Mutational analysis of a minibinder against an HTH rpiR-type domain-containing protein

The target was an HTH rpiR-type domain-containing protein from Lentibacillus sp. CBA3610.

Target sequence: MDVVNHFNDNTINLTVLMEQYKNTFTKSEQKLYNYITNNFEQIVYQSLTEIAIDCQVGEATVLRFCRKLGYKGYQEFKLALARELLVREKKRQ

Starting minibinder sequence: SEEEEEEEEERAAFSPEFIELLKGIAETIKEKAAENGDARREYRILQALVDILKEAFKSDEDEFDPVSRKQIKEAIKVLESLAEKIKKIIEKQ

The two are predicted to dock like this:
């Protein structure tokens, strides 16, 4: 029996994952969290460099943020962003 | 050969559920585009997703194993085909 653990799959629901880690964020990571939550749709179109500039943090901080959330790097994080956007689009319908 | 590739996809770190999610959401976006006659937002979202998947496919980092890269390539083909169909719907409006 495959008891599907969607609740335990951190790569599927980025919003829930970030909420779970919220209390661990440094000041710079909090800036990223706030930016992501306020600009969710825009971020899927942005590069690592563009996000770093807009949040006024270093690119290394963005990468560390991704790894803190359990992603191997920025591309995996970006895919999680895209997945969450698609889930949100399906709910709007 | 293709049957072996399908078996490898079942064991990939890149979730088969994510691929099915992509297909389901893309189909929903196509239906919404056909119903309301304004598919520009949905087309843009699909193009962004294709771009993200292409960047993930080109990644030189160890973020994705070869089976996951194959799944990404397949997802790109499906989404590009759907985006082209939606683009034609937009052009006829």
């Amino acid at each position: 029996m495959d008891v599907v653990n969607h609740f335990n799959d951190n790569t599927i629901n980025l919003t829930v994952l970030m909420e779970q880690y919220k209390n661990t964020f440094t000041k710079s990571e909090q800036k990223l969290y706030n930016y992501i939550t306020n600009n969710f749709e825009q971020i899927v179109y942005q590069s690592l460099t563009e996000i770093a500039i807009d949040c006024q943090v270093g690119e290394a901080t963005v990468l560390r943020f991704c790894r803190k959330l359990g992603y191997k790097g920025y591309q995996e994080f970006k895919l999680a962003l895209a997945r969450e956007l698609l889930v949100r689009e399906k709910k709007r319908q | 050969s293709e049957e072996e590739e399908e078996e490898e996809e079942e064991r990939a770190a890149f979730s088969p559920e994510f691929i099915e999610l992509l297909k389901g959401i893309a189909e929903t976006i196509k239906e919404k585009a056909a119903e309301n006659g304004d598919a520009r937002r949905e087309y843009r979202i699909l193009q962004a997703l294709v771009d993200i998947l292409k960047e993930a496919f080109k990644s030189d980092e160890d973020e994705f194993d070869p089976v996951s890269r194959k799944q990404i390539k397949e997802a790109i083909k499906v989404l590009e085909s759907l985006a082209e169909k939606i683009k034609k719907i937009i052009e006829k409006q």

All structures and binding changes described here were predicted by a computational model, and none was measured.

The first mutant combined I29V, K32I and I45F, and predicted binding was reduced. In the binder's third helix, F45 kept the contact with target L85 but exchanged E89 for L86. In the second helix, V29 lost a marginal contact with target L86, while I32 removed a positive charge near target R92. That likely relief of repulsion did not rescue the combination.

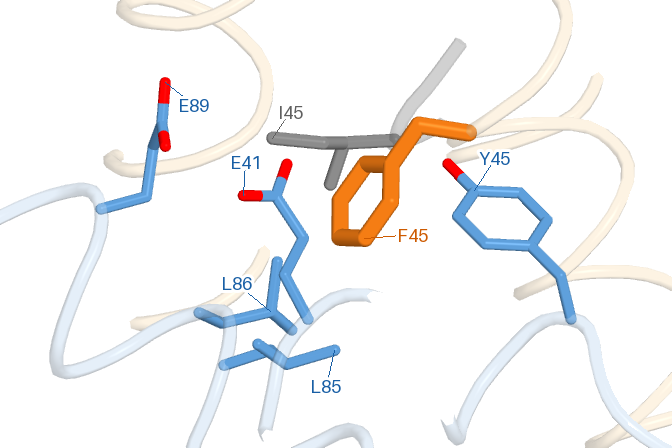
I45F beside target L85, L86 and E89, with the old side chain in gray, the new one in orange and target residues in blue. Only one of the repeated predictions is pictured each time, with dashes for its possible hydrogen bonds; the text goes by what most predictions agree on, which may be fewer bonds.

With F14Q, I25L and G37K, predicted affinity rose. Binder Q14 gave up the phenylalanine's contact with target L79, L25 kept target L86 but left K90, and loop position 37 remained off the interface. Binder F64 gained target F7, although L53 lost L79. These contacts did not clearly explain the gain. The mutant became the parent sequence.

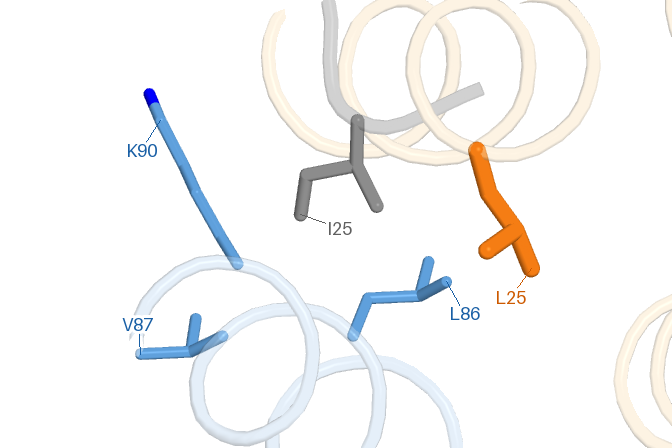
I25L with target L86, V87 and K90.

The combination of L22M, I52V and F64L came out far behind in the prediction, and the model could not place it reliably. In the parent sequence, binder L22 had rested on target L86, I52 on V44, K78 and L79, and F64 on F7, Q75, E76 and L79. Altering three hydrophobic contacts, two with smaller side chains, may have loosened the fit.

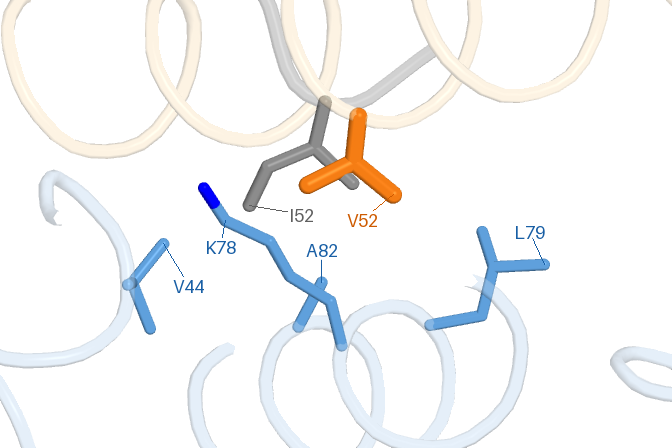
I52V with target V44, K78, L79 and A82.

L25V, R44A and L49Y weakened the modelled interaction. Binder V25 still met target L86, and position 44 only grazed target Y45 before and after. Y49 extended the leucine's contacts with target A82 and L86 to L79 and R83, while binder F18 lost L79. The larger ring may have competed with its neighbours for space.

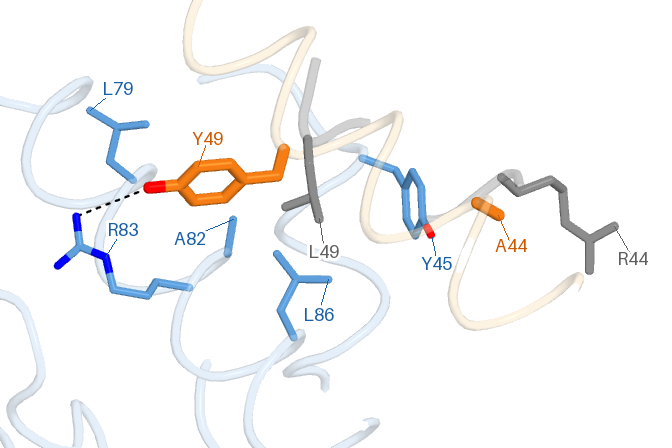
L49Y and R44A with target Y45, L79, A82, R83 and L86.

R41K alone left predicted binding essentially unchanged. The arginine, in the binder's third helix, had formed salt bridges with target E41 and E89. Lysine lost both and remained near the like-charged target R92, suggesting that these bridges contributed little net benefit. The parent sequence was retained.

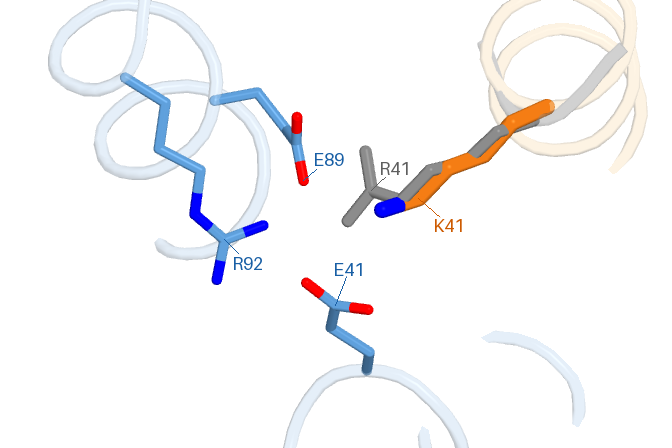
R41K with target E41, E89 and R92.

Predicted affinity fell sharply with R41T, E55S and E63Q, and no dependable binding mode emerged. Three charges were removed from the binder's third helix. R41 had formed its two salt bridges, E55 had brushed target Q75, and E63 had hydrogen-bonded to the backbone of target Q75 and E76. Glutamine accepts such bonds less strongly than glutamate, which may have contributed.

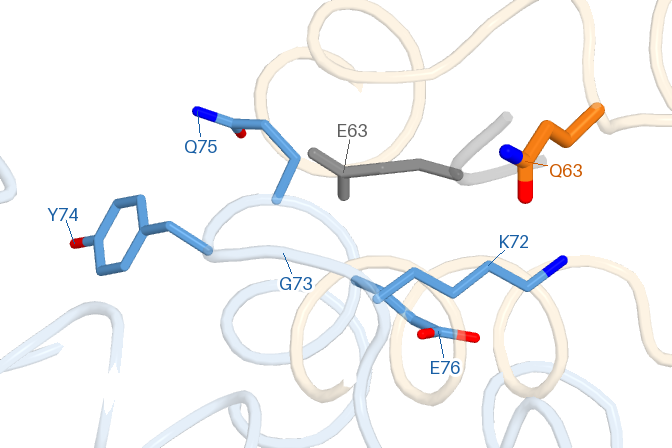
E63Q, laid onto the earlier design's pose, with target K72, Q75 and E76.

For K32F, R41T and L49F, the predicted effect was negative. The binder shifted, with F32 lying against target L86, E89 and K90 where lysine had only skimmed Q93. T41 made no lasting contact, and F49 met the same target A82 and L86 as leucine. Binder E31 gained a salt bridge with target K90, but L25 lost L86 and I45 lost E89, so the new contacts apparently came at the expense of established ones.

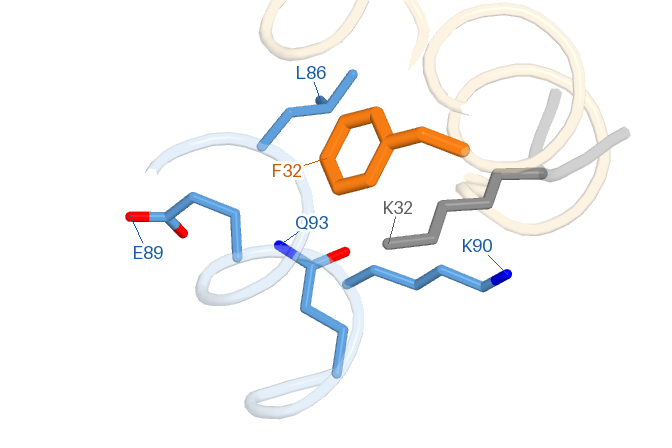
K32F, with the old binder laid onto the new pose, beside target L86, E89, K90 and Q93.

F18Y, E55N and E63N greatly reduced predicted binding and left the binder's position uncertain. F18, in its second helix, had been surrounded by target F7, L79, A82, R83 and L86, a largely nonpolar site that might accommodate a hydroxyl poorly. The asparagines also shortened and neutralized the two binder glutamates near target Q75, so the cause remained ambiguous.

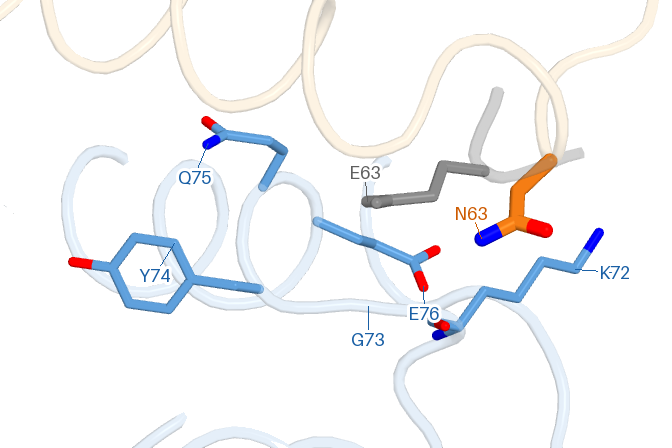
E63N, laid onto the earlier design's pose, with target K72, Q75 and E76.

The mutant carrying E42L and I52T fell far behind in the prediction, with no convincing docked arrangement. Binder E42 had paired with target R92 while lying near the like-charged E89, and leucine could do neither. Threonine at binder position 52 offered a smaller, more polar surface to target V44, K78 and L79, probably a poor match for their hydrocarbon portions.

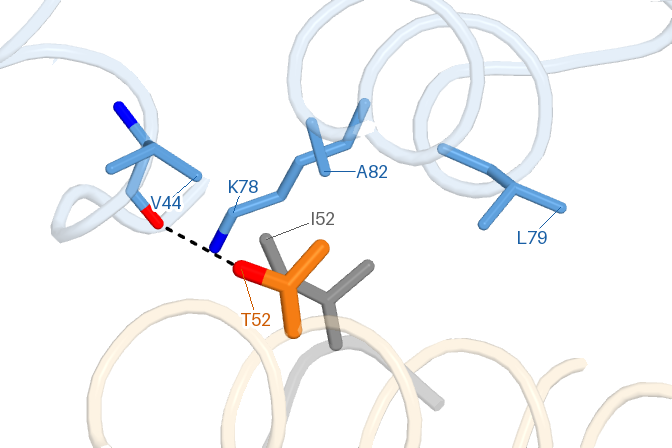
I52T with target V44, K78, L79 and A82.

L49W and A56R had a strongly negative predicted effect, and the complex could not be modelled with confidence. Binder L49 had fitted against target A82 and L86, and A56 against L79. Both replacements were much bulkier, and arginine brought charge to a hydrophobic contact, so crowding was a plausible cause.

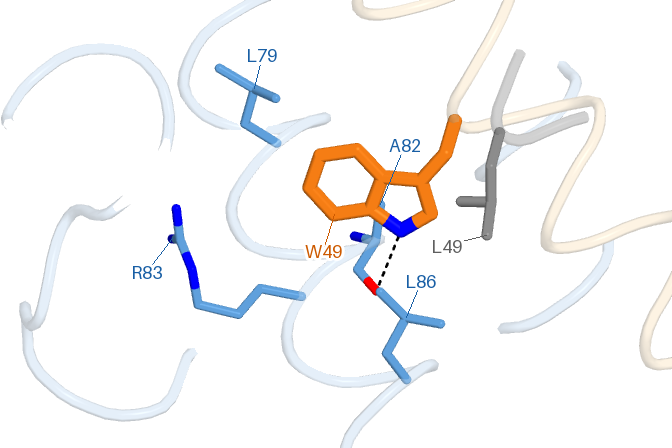
L49W with target L79, A82, R83 and L86.

The single mutation N36G improved predicted binding. Neither residue at this binder loop position contacted the target steadily. Elsewhere, binder F18 gained backbone hydrogen bonds and packing with target N8 while losing L79, and F64 lost target F7. Glycine tolerates unusual backbone angles and may have eased the turn between the second and third helices. The mutation was carried into the parent sequence.

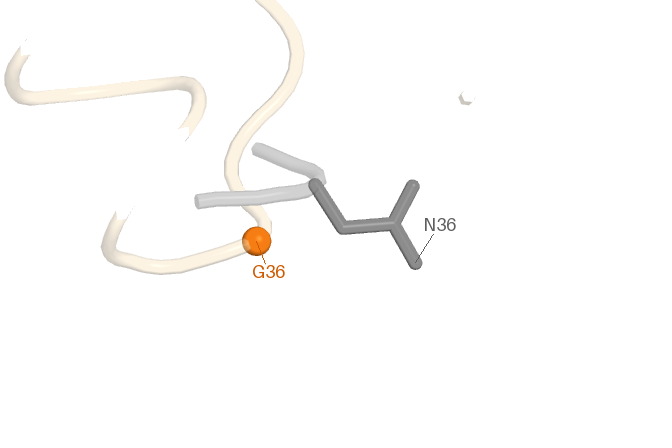
N36G, with no target residue close enough to be drawn.

With G24E and L53V, the modelled interaction grew stronger. Binder E24 formed a salt bridge with target K90 where glycine had made no stable contact, and V53 kept target F7 while releasing L79. The binder shifted, bringing I19 onto target F7, L21 onto K90 and I45 onto E41, and breaking the hydrogen bonds between F18 and target N8. The charge pair and the repacking could each have helped. Both mutations joined the parent sequence.

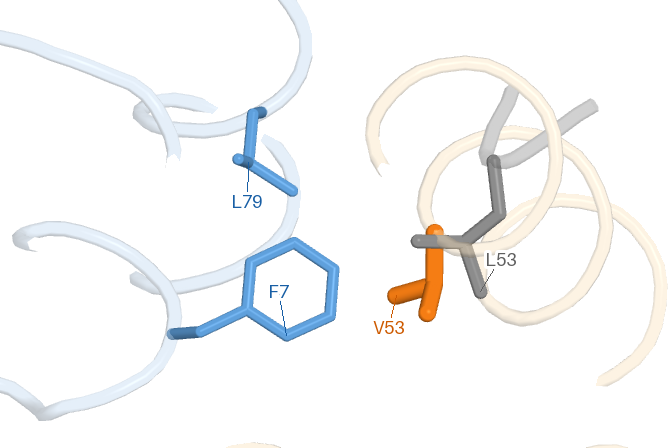
L53V with target F7 and L79.

L22V, T28A and R44V lowered predicted affinity substantially, and the binder docked differently. Its residue 22 moved from target L86 to L79, and residue 28 left Q93 for a faint contact with L86. Binder V44 stayed against target Y45 and added a backbone hydrogen bond. The smaller side chains may have been unable to hold the earlier arrangement.

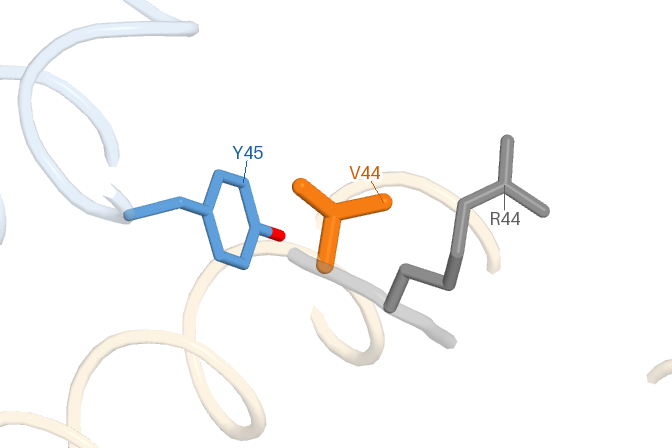
R44V with target Y45.

Predicted binding was much reduced by K32I, D38G and I45F. Binder I32 reached target Q93, and loop position 38 stayed clear of the target. Binder I45 had contacted target E41, L85 and E89 and hydrogen-bonded through the backbone with Y45, whereas F45 kept only L85. As the binder shifted, its F18 lost target A82, R83 and L86. Both mutants containing I45F had lost ground, but both also carried K32I.

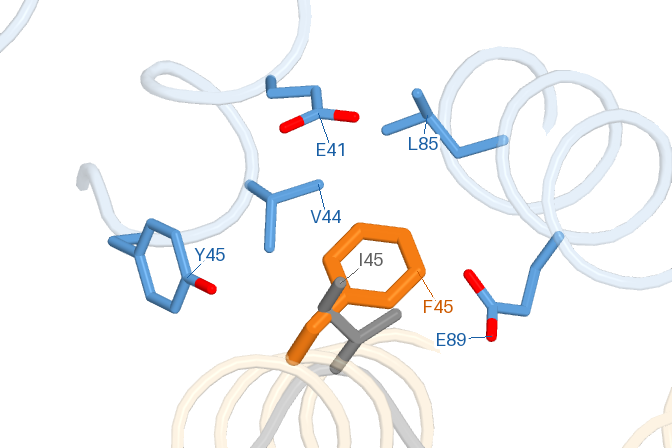
I45F with target E41, Y45, L85 and E89.

K32I paired with I52T made the modelled interaction far weaker, and the placement became unreliable. Binder K32 had no persistent target contact in the parent sequence, whereas I52 sat among target V44, K78, L79 and A82. Lost hydrophobic packing at position 52 was therefore the likelier cause, consistent with the earlier valine and threonine mutants.

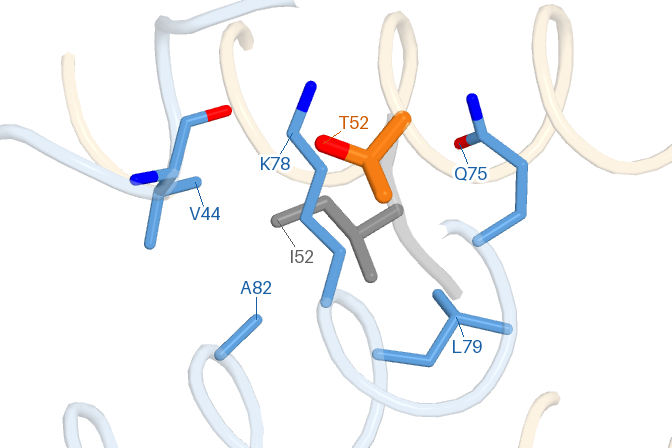
I52T with target V44, K78, L79 and A82.

Under L22A, E42Q and E63M, predicted affinity dropped steeply. Binder A22 scarcely reached target L86, and position 42 remained peripheral. M63 lost the glutamate's salt bridge with target K72, though it also removed a like charge near target D2. The binder shifted, and a new salt bridge from its E17 to target R83 apparently could not offset lost packing on target F7, E41 and E89.

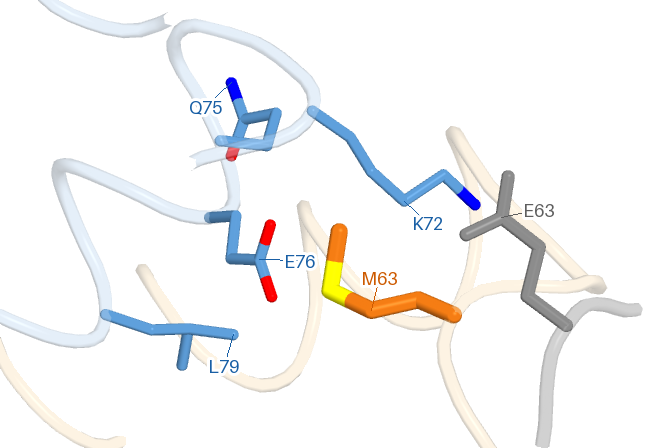
E63M, with the old binder laid onto the new pose, beside target K72, Q75, E76 and L79.

The best design was thus the parent sequence carrying F14Q, G24E, I25L, N36G, G37K and L53V. It came out far ahead of the starting design in the prediction, with a confidently modelled interface.

Final sequence: SEEEEEEEEERAAQSPEFIELLKELAETIKEKAAEGKDARREYRILQALVDIVKEAFKSDEDEFDPVSRKQIKEAIKVLESLAEKIKKIIEKQ

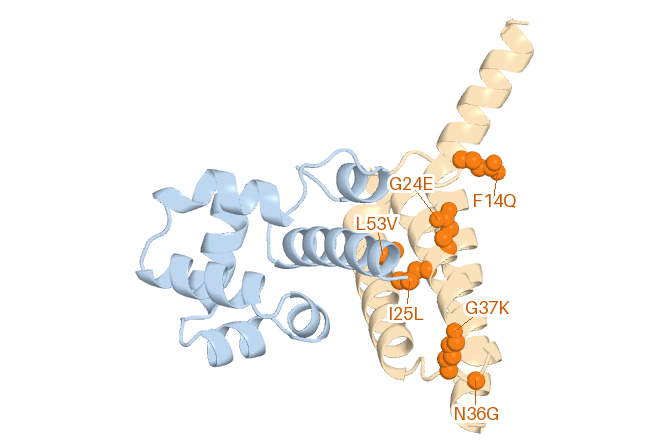
The final complex, with the target in pale blue, the binder in pale orange and side chains that differ from the start as orange spheres.

Overall, the predictions favored a close hydrophobic fit from the binder's second and third helices onto target F7, V44, L79, A82, L85 and L86. The preferred binder residues were phenylalanine at 18 and 64, leucine at 22, 25 and 49, isoleucine at 45 and 52, valine at 53 and alanine at 56. At the edges, they favored glutamates at binder positions 24 and 63, opposite target K90 and K72, and accepted arginine or lysine at 41. Away from the interface, glycine was favored at loop position 36. The changes to avoid were aromatic residues at binder positions 45 and 49, smaller or polar residues at 52, and replacement of L22 or E63. Because only R41K and N36G were tested singly, the other preferences remained inferences from combined mutations.